The target is a lipocalin family protein from Chitinophagaceae.

Target sequence: MKKMILSMVAFAALVYSCSKDDDKDSTNELIVGKWSMESQYRNVVTNNVGKRDTTKFPAGIQTWEFTSNGKAYIYVMTAGGAARDTGDYSISGSNVIIKQKALADTFKLVTISSSSLQAYKKLISSSTKYTEYWFNYKKQ

Starting nanobody (residues numbered sequentially along the chain): QVQLVETGGGLVQPGGSLRLSCTASGFTVRDRFMTWYRQAPGKQRELVAVIAAKDDGTNYTDSVRGRFTISRDNTKNMVYLQMNSLKPEDTAVYYCNVLLSDSWGQGTQVTVSS

Backbone model:
């Protein structure tokens, strides 16, 4: 990475000053905060033929919160306010693992920035059928 | 293995009522947020209703608020959607789901026609 940028000294200097102590933190730092689900893309693949659809979510109705001490909170807005469930999370490479009671879910972080996050999950149903999900979040 | 089976759809006239049921296995509905979604022909799937874990707090999309009620029966491990004052725009395939799970049932068709 640093070695690859050597031939691009002027560009590397611009990248260096652009990324110095700004909002381009590590995944562990960027993920901390509240994330409101905005949309979900689904691709259902049967015999190598995909059908896509999209689910939109009203702002603030479903949110994730990840804390710096490894807690994950799931909020759902109700008539009495936001109801909360709790779990633990960890990050392994590009994967976020959320454990909630007896269930564990793994999501691949496709992208993450200071303002947006896209997570991915693949469900295999059979040798000829699988479903892909992309979950799009916006920082609260 | 997590499974969700939706039942109770059908053909109904405008102003009518239906009660959808979602039978869950492989997890306990009391411990998870449960949701109903719907997808009309040619449209994107949308959230309809959600019920929170344990305290049974609920929320609804604006177009169904006051007409639909989500509930659960923890002894039967089931979730329900009571749909009253049905309108043609409620015509869709309805799906239940478990928040933070990737499991989906086949859905149940609701058709509201005059």
């Amino acid at each position: 990475m640093k070695k690859m940028i050597l031939s691009m000294v002027a560009f590397a200097a611009l990248v260096y000053s652009c990324s110095k102590d700004d909002d381009k933190d590590s995944t562990n730092e960027l993920i901390v905060g509240k994330w409101s689900m905005e949309s979900q893309y689904r691709n259902v693949v049967t015999n190598n033929v995909g059908k896509r659809d999209t689910t939109k979510f009203p702002a603030g109705i479903q949110t994730w919160e990840f804390t710096s001490n490894g807690k994950a909170y799931i909020y759902v807005m109700t008539a009495g306010g936001a109801a909360r469930d709790t779990g633990d999370y960890s990050i392994s490479g590009s994967n976020v693992i959320i454990k909630q009671k007896a269930l564990a879910d793994t999501f691949k972080l496709v992208t993450i920035s200071s303002s947006s996050l896209q997570a991915y999950k693949k469900l295999i149903s059979s040798s000829t059928k699988y479903t892909e999900y992309w979950f799009n979040y916006k920082k609260q | 293995q997590v499974q969700l089976v939706e039942t109770g759809g059908g053909l109904v006239q405008p102003g009518g009522s239906l009660r959808l049921s979602c039978t869950a296995s492989g997890f306990t509905v009391r411990d998870r947020f449960m949701t109903w979604y719907r997808q009309a022909p040619g449209k994107q799937r949308e959230l309809v209703a959600v019920i929170a874990a344990k305290d049974d707090g609920t929320n609804y999309t604006d177009s169904v608020r006051g007409r639909f009620t989500i509930s659960r029966d923890n002894t039967k491990n089931m979730v329900y959607l009571q749909m009253n004052s049905l309108k043609p725009e409620d015509t869709a395939v309805y799906y239940c789901n478990v928040l933070l799970s990737d499991s989906w049932g086949q859905g149940t068709q609701v058709t509201v026609s005059s």

All structures, and all gains, losses and neutral effects described here, are computed rather than measured.

## Variant 1: Ser101→Pro

The CDR3 mutation Ser101→Pro gives a better predicted binder than the starting nanobody. With serine, the nanobody cannot be placed reliably on the target; with proline, it adopts a defined pose in which the ring rests against target Asp105. Proline restricts the backbone and may hold the loop in a shape that fits, although there is no dependable starting structure for comparison. This variant becomes the reference, the design on which further mutations are made.

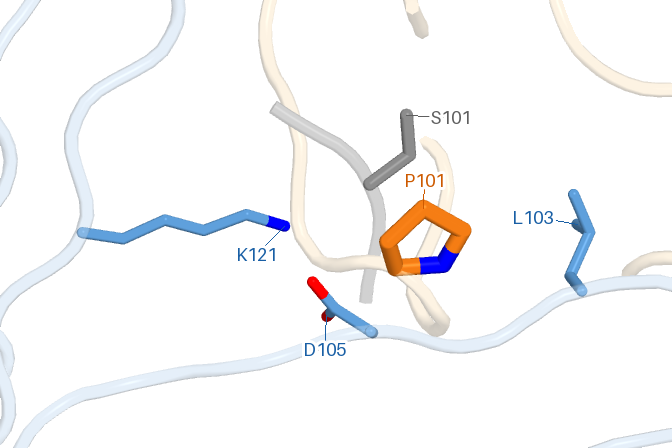
Ser101→Pro, with the old side chain in gray, the new one in orange, and target Leu103, Asp105 and Lys121 in blue. The close-ups each come from a single predicted structure, whose polar contacts are dashed; the text follows the consensus of the predictions, so the two can differ.

## Variant 2: Phe27→Leu

With Phe27→Leu in CDR1, the variant is level with the reference by the score. Phenylalanine lies against target Leu103, which the smaller leucine only grazes. The nanobody shifts, gaining contacts that include binder Phe33 with target Val76 and losing others, among them the hydrogen bond from binder Asn59 to target Thr78. These changes may offset one another. Phe27 is retained.

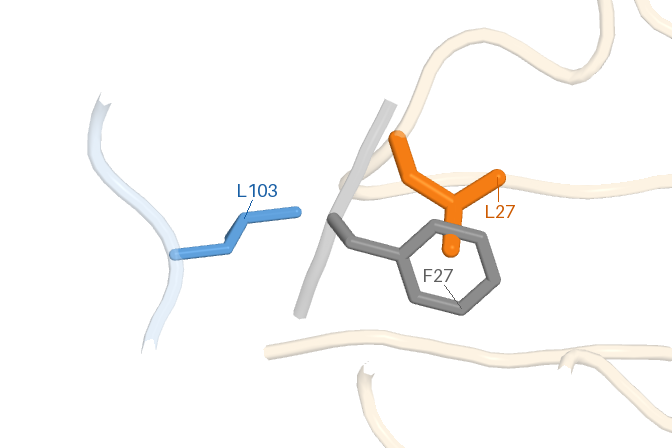
Phe27→Leu beside target Leu103.

## Variant 3: Arg32→Gly

The variant carrying Arg32→Gly in CDR1 is expected to bind about as well as the reference. Arginine hydrogen-bonds to target Gln100 and lies along both that residue and target Leu103, whereas glycine makes no persistent contact. Elsewhere, binder Gln1 meets target Ile124 and binder Tyr37 leaves target Phe57. The arginine contacts seem dispensable in this background, but removing them brings no benefit, and Arg32 stays.

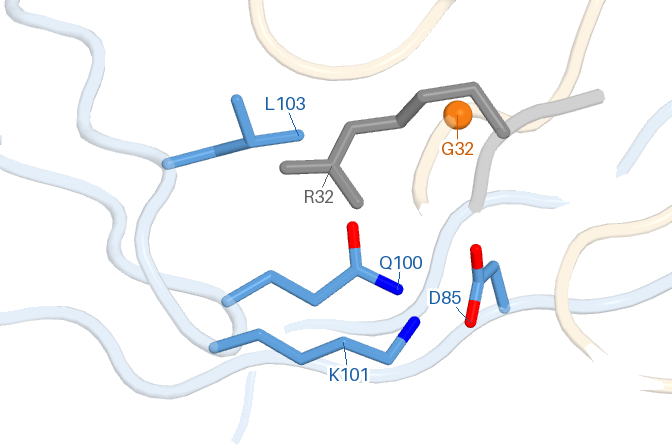
Arg32→Gly with target Asp85, Gln100, Lys101 and Leu103.

## Variant 4: Leu100→Ile

Leu100→Ile in CDR3 yields a comparable predicted binder. Leucine sits against the hydrophobic target residues Ile74 and Ile98. Isoleucine keeps the contact with Ile74 but exchanges Ile98 for target Asp85, Thr86 and Gln100, while binder Pro101 reaches target Leu103. The site appears to accept either branching pattern, and the reference is unchanged.

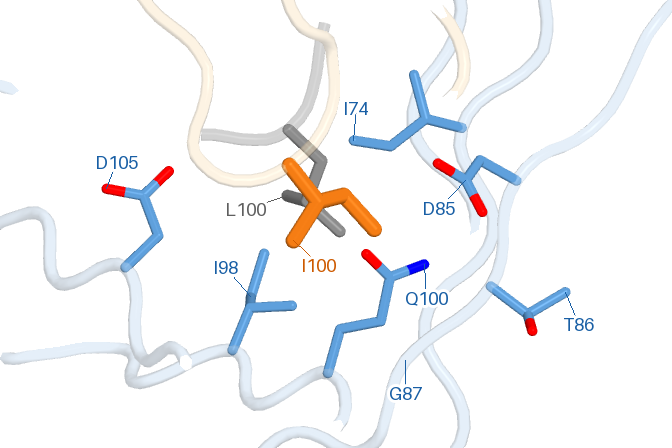
Leu100→Ile among target Ile74, Asp85, Thr86, Ile98 and Gln100.

## Variant 5: Asn59→Leu

The CDR2 variant Asn59→Leu is neither superior nor inferior by the score. Asparagine hydrogen-bonds to target Thr78 and contacts both Thr78 and Ala79. The leucine side chain cannot form that bond and instead leans on target Thr78 and Ala83. Framework contacts also change: for example, binder Arg45 gains a backbone hydrogen bond with target Lys56, while binder Trp104 parts from target Tyr133. The exchange appears roughly even, and Asn59 is kept.

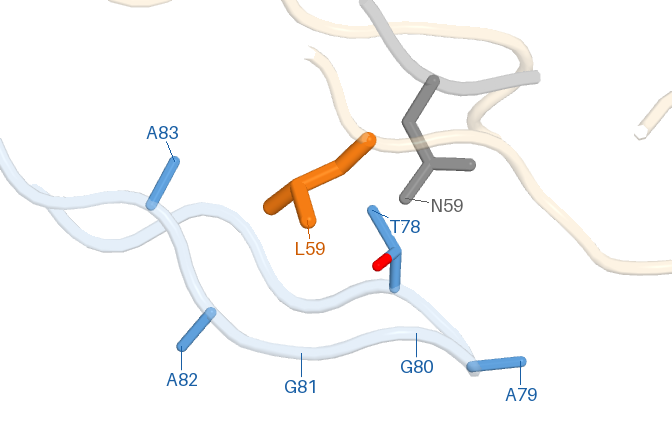
Asn59→Leu alongside the target segment from Thr78 to Ala83.

## Variant 6: Leu100→Trp

Introducing Leu100→Trp in CDR3 leaves predicted binding essentially unchanged. The indole preserves leucine's contacts with target Ile74 and Ile98 and extends to target Trp64 and Gln100. Binder Phe33 and Val50 both gain contact with target Val76, but binder Arg32 loses its hydrogen bond to target Gln100. There seems to be room for a large aromatic group here, with no net reward for filling it. The mutation is not carried forward.

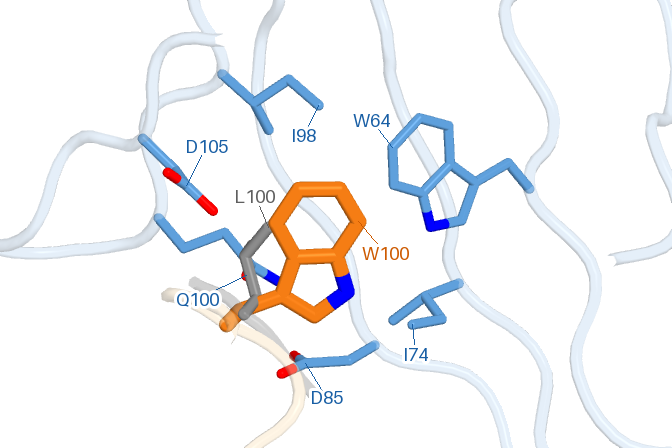
Leu100→Trp with target Trp64, Ile74, Ile98 and Gln100.

## Variant 7: Leu100→Gln

With Leu100→Gln in CDR3, the nanobody is expected to be a binder of similar strength. Glutamine touches target Ile74 and Ile98, as leucine does, adds target Trp64 and Gln100, and hydrogen-bonds to the backbone of Ile98. The pose moves, bringing binder Phe33 onto target Ile74, Tyr75 and Val76, while binder Arg32 and Asn59 lose hydrogen bonds and binder Phe27 leaves target Leu103. A neutral polar group is tolerated, perhaps because it finds a backbone partner. Leu100 remains in the reference.

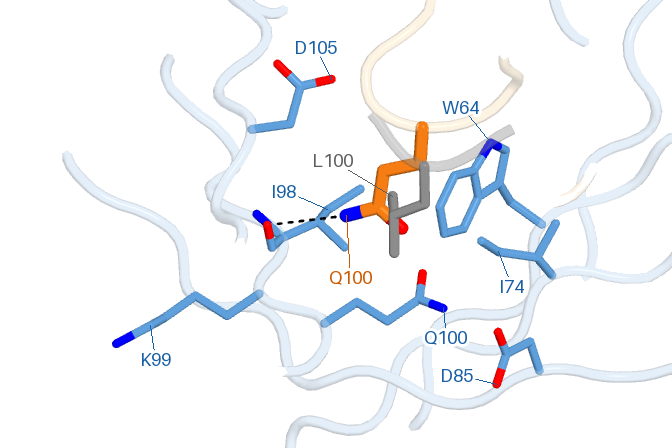
Binder Leu100→Gln near target Trp64, Ile74, Ile98 and Gln100.

## Variant 8: Asp102→Phe

The CDR3 variant Asp102→Phe is expected to be a stronger binder than the reference. Aspartate contacts only target Phe135. Phenylalanine settles among target Phe107, Lys121, Leu123, Tyr133 and Phe135, and its backbone hydrogen-bonds to target Asp105. This patch is largely aromatic and aliphatic, including the hydrocarbon stem of the lysine, so it probably suits a nonpolar ring better than a carboxylate that is costly to remove from water.

Binder Pro101 also gains contact with target Leu103, although binder Phe27 loses its own contact there and binder Asn59 gives up its hydrogen bond to target Thr78. The variant, carrying Pro101 and Phe102, becomes the reference.

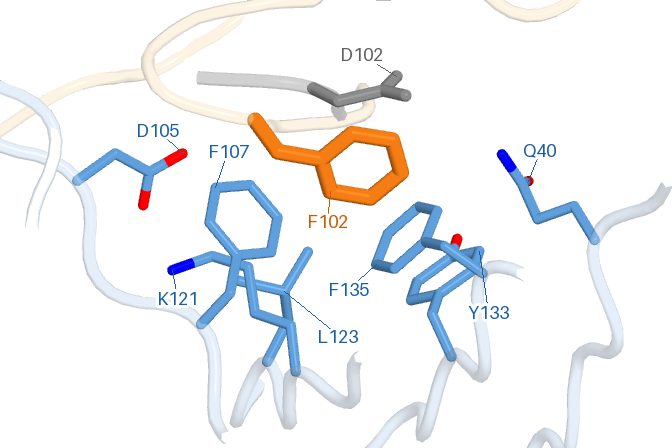
Asp102→Phe among target Asp105, Phe107, Lys121, Leu123, Tyr133 and Phe135.

## Variant 9: Pro101→Gln

Pro101→Gln in CDR3 produces a far poorer predicted binder. Proline rests on target Leu103 and Asp105, whereas with glutamine no reliable binding mode is found, even though Phe102 is present. This resembles the behavior of the original serine and suggests that a flexible polar residue fails to organize the loop. Pro101 is retained.

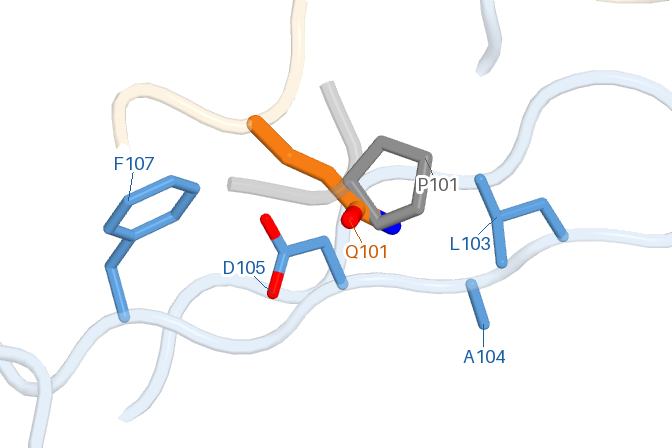
Pro101→Gln with target Leu103, Ala104, Asp105 and Phe107.

## Variant 10: Gly57→Ile

The variant with Gly57→Ile in CDR2 is inferior by the score. Glycine just brushes target Thr78, and isoleucine, despite its size, finds no lasting partner. Binder Asn59 gains a contact with target Gly80. These contacts do not explain the decline; one possibility is that the loop needs a backbone conformation most accessible to glycine. The reference keeps Gly57.

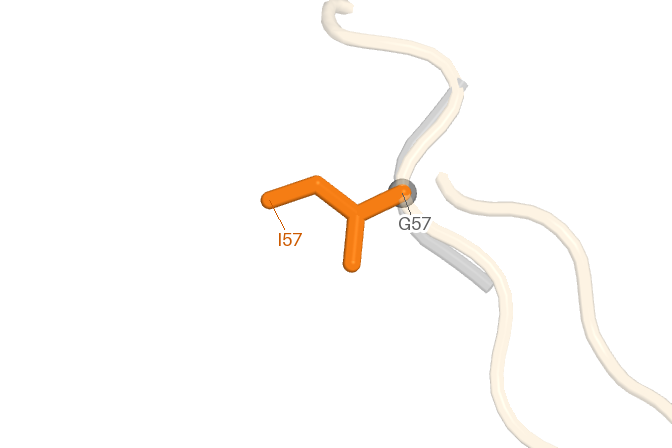
Gly57→Ile, with the old binder superimposed on the new pose and no target residue near enough to draw.

## Variant 11: Pro101→Ala

With Pro101→Ala in CDR3, the nanobody is expected to be a weaker binder. In place of proline's packing against target Leu103 and Asp105, alanine makes only marginal contact with Asp105. The nanobody repositions, and its framework residues Tyr37, Gln44 and Arg45 meet target Ile61, Pro58 and Phe57, respectively. A small nonpolar side chain thus appears unable to replace the ring's packing or its backbone restraint. The mutation is discarded.

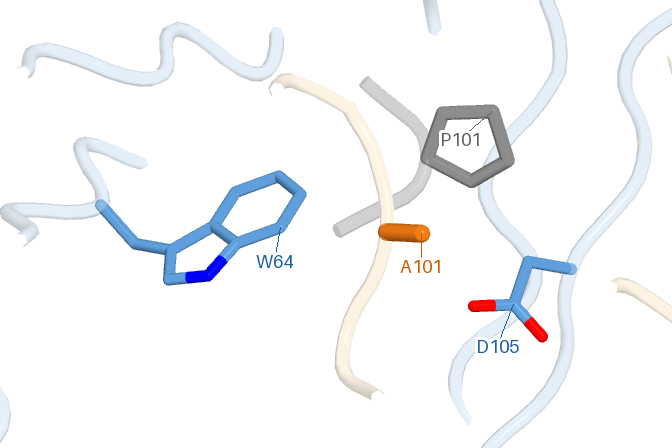
Pro101→Ala near target Trp64 and Asp105, with the old binder overlaid on the new pose.

## Variant 12: Leu100→Arg

Leu100→Arg in CDR3 gives a poorer predicted binder. In the current reference, leucine contacts target Trp64, Ile74, Ile98, Gln100 and Asp105. Arginine loses Trp64 and Asp105 but forms a salt bridge with target Asp85 and hydrogen bonds to target Gln100 and the backbone of target Thr86. Meanwhile, binder Arg32 and Arg45 lose their hydrogen bonds to target Gln100 and Thr55, respectively.

The new polar bonds may not repay these losses and the cost of placing a charge beside hydrophobic residues. This would fit the tolerance of uncharged isoleucine, tryptophan and glutamine, although those variants lack Phe102. Leu100 stays.

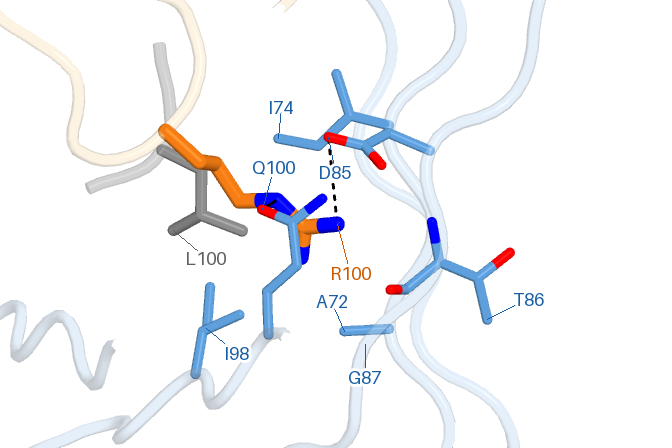
Leu100→Arg among target Ile74, Asp85, Thr86, Ile98 and Gln100.

## Variant 13: Phe33→Lys

The CDR1 variant Phe33→Lys is far inferior by the score. Phenylalanine spans a strand surface formed by target Ile74, Val76, Ala83, Arg84 and Asp85. Lysine keeps only the packing against Ala83 and adds a hydrogen bond to the Arg84 backbone. The pose changes, creating some contacts elsewhere but separating binder Asn59 from target Thr78. A slender, charged chain probably cannot cover this partly hydrophobic surface as a flat ring does. Phe33 is kept.

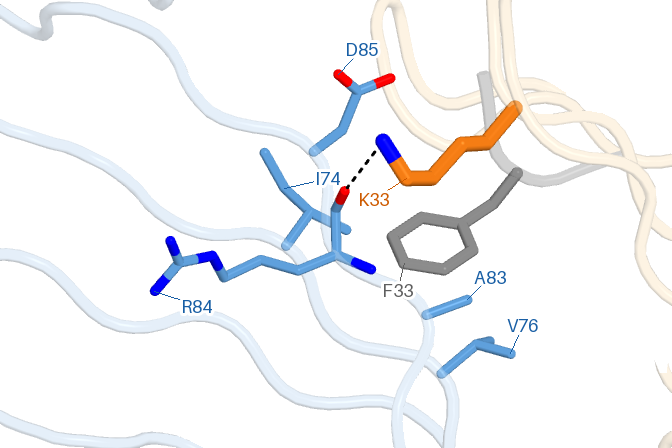
Phe33→Lys with target Ile74, Val76, Ala83, Arg84 and Asp85.

## Variant 14: Pro101→Phe

The nanobody bearing Pro101→Phe in CDR3 is expected to be a weaker binder. Phenylalanine maintains proline's contacts with target Leu103 and Asp105 and adds target Ile98. The pose shifts, with further gains that include binder Phe27 against target Leu103, so lost packing does not account for the result. Together with serine, glutamine and alanine, this points to proline's backbone geometry as its likely advantage. The reference is unchanged.

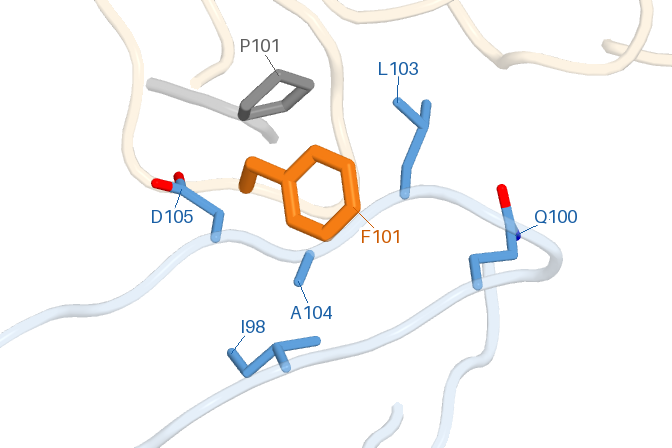
Pro101→Phe beside target Ile98, Gln100, Leu103 and Asp105.

## Variant 15: Phe33→Glu

Phe33→Glu in CDR1 makes the nanobody a much poorer predicted binder. Of the target surface covered by phenylalanine, glutamate touches only Val76. Binder Pro101 also leaves target Asp105, and binder Arg45 loses its hydrogen bond to target Thr55. Repulsion from target Asp85 may contribute, but since lysine also fares very badly, loss of the ring's broad nonpolar contact is the likelier shared cause. Phe33 remains.

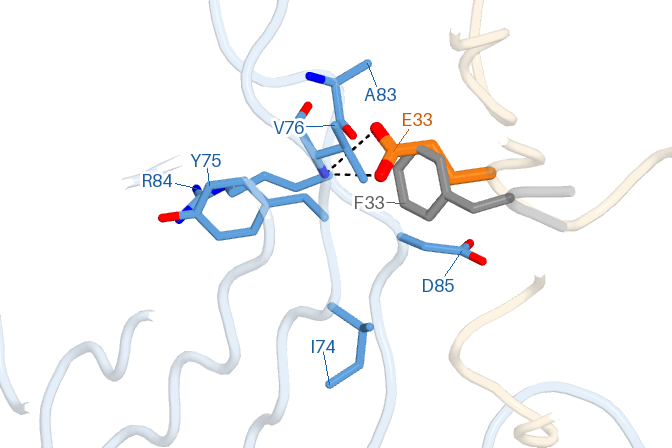
Phe33→Glu near target Ile74, Val76, Ala83, Arg84 and Asp85.

## Variant 16: Gly57→Leu

With Gly57→Leu in CDR2, the variant is inferior to the reference by the score. Glycine's glancing contact with target Thr78 disappears, and leucine establishes no stable contact of its own. As with isoleucine, the interface offers little explanation. That two differently branched side chains both fall short is consistent with a loop preference for glycine, which is retained.

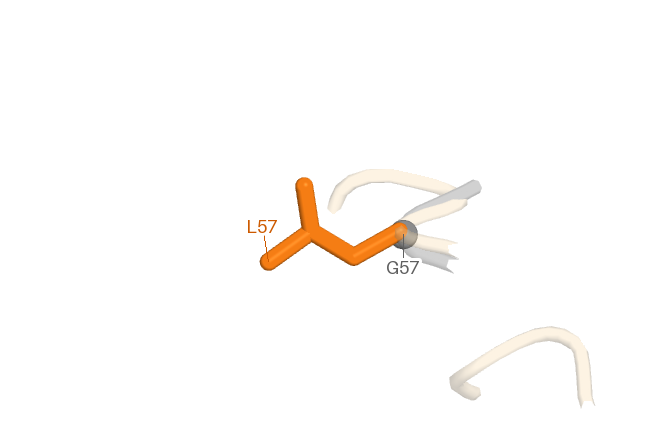
Gly57→Leu, with the old binder aligned to the new pose and no target residue within drawing range.

## Variant 17: Ala53→Pro

The CDR2 variant Ala53→Pro is superior by the score. Alanine scarcely reaches target Asp85, whereas the proline ring sits against it, and binder Arg32 gains a salt bridge with the same aspartate. The benefit may come from closer packing, the new charge pair, a stiffer loop or a combination of these. This variant becomes the reference.

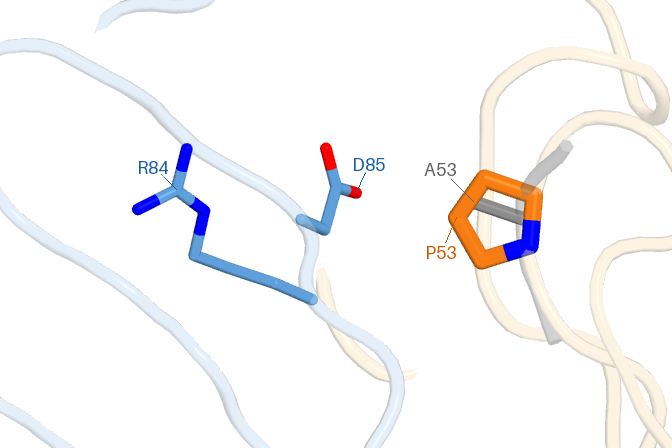
Ala53→Pro beside target Arg84 and Asp85.

## Final design and interface preferences

The best design combines Ala53→Pro, Ser101→Pro and Asp102→Phe. It is a far better predicted binder than the starting nanobody, and its interface is modelled with confidence.

Final sequence: QVQLVETGGGLVQPGGSLRLSCTASGFTVRDRFMTWYRQAPGKQRELVAVIAPKDDGTNYTDSVRGRFTISRDNTKNMVYLQMNSLKPEDTAVYYCNVLLPFSWGQGTQVTVSS

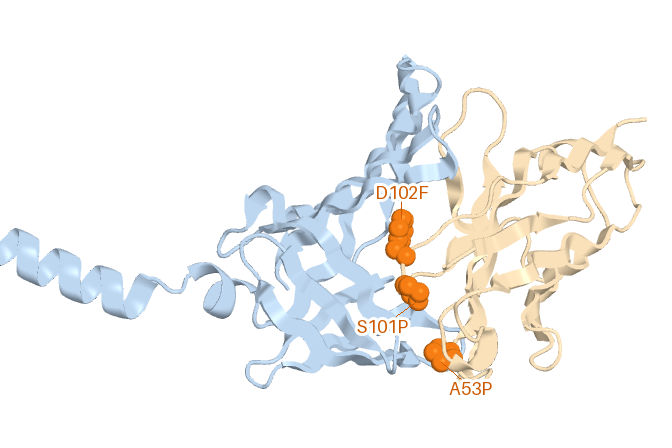
The final complex, with the target in pale blue, the binder in pale orange and the side chains that differ from the start as orange spheres.

The predictions favor nonpolar coverage of the target's strands, supported by constrained loops. Binder Phe33 covers the surface around target Ile74, Val76 and Ala83, while binder Phe102 occupies the patch around target Phe107, Leu123, Tyr133 and Phe135. Proline is preferred over every alternative tried at binder position 101, probably because it shapes CDR3. Proline is also favored at binder position 53, where it joins binder Arg32 in engaging target Asp85. Binder position 100, facing target Ile74 and Ile98, accepts uncharged side chains of several shapes. Framework residues, including Tyr37, Gln39 and Trp104, extend the modelled interface, but their contributions are untested.

The predictions disfavor charged residues at binder position 33, arginine at 100, aspartate at 102, replacement of Pro101, and bulky aliphatic residues in place of Gly57. The mutations tried at binder positions 27, 32 and 59 make little difference, although Arg32 is tested only before its salt bridge forms. Extra contacts alone do not reliably help: the favored designs keep both aromatic rings on their target patches and preserve the proline and glycine residues that appear to shape the loops.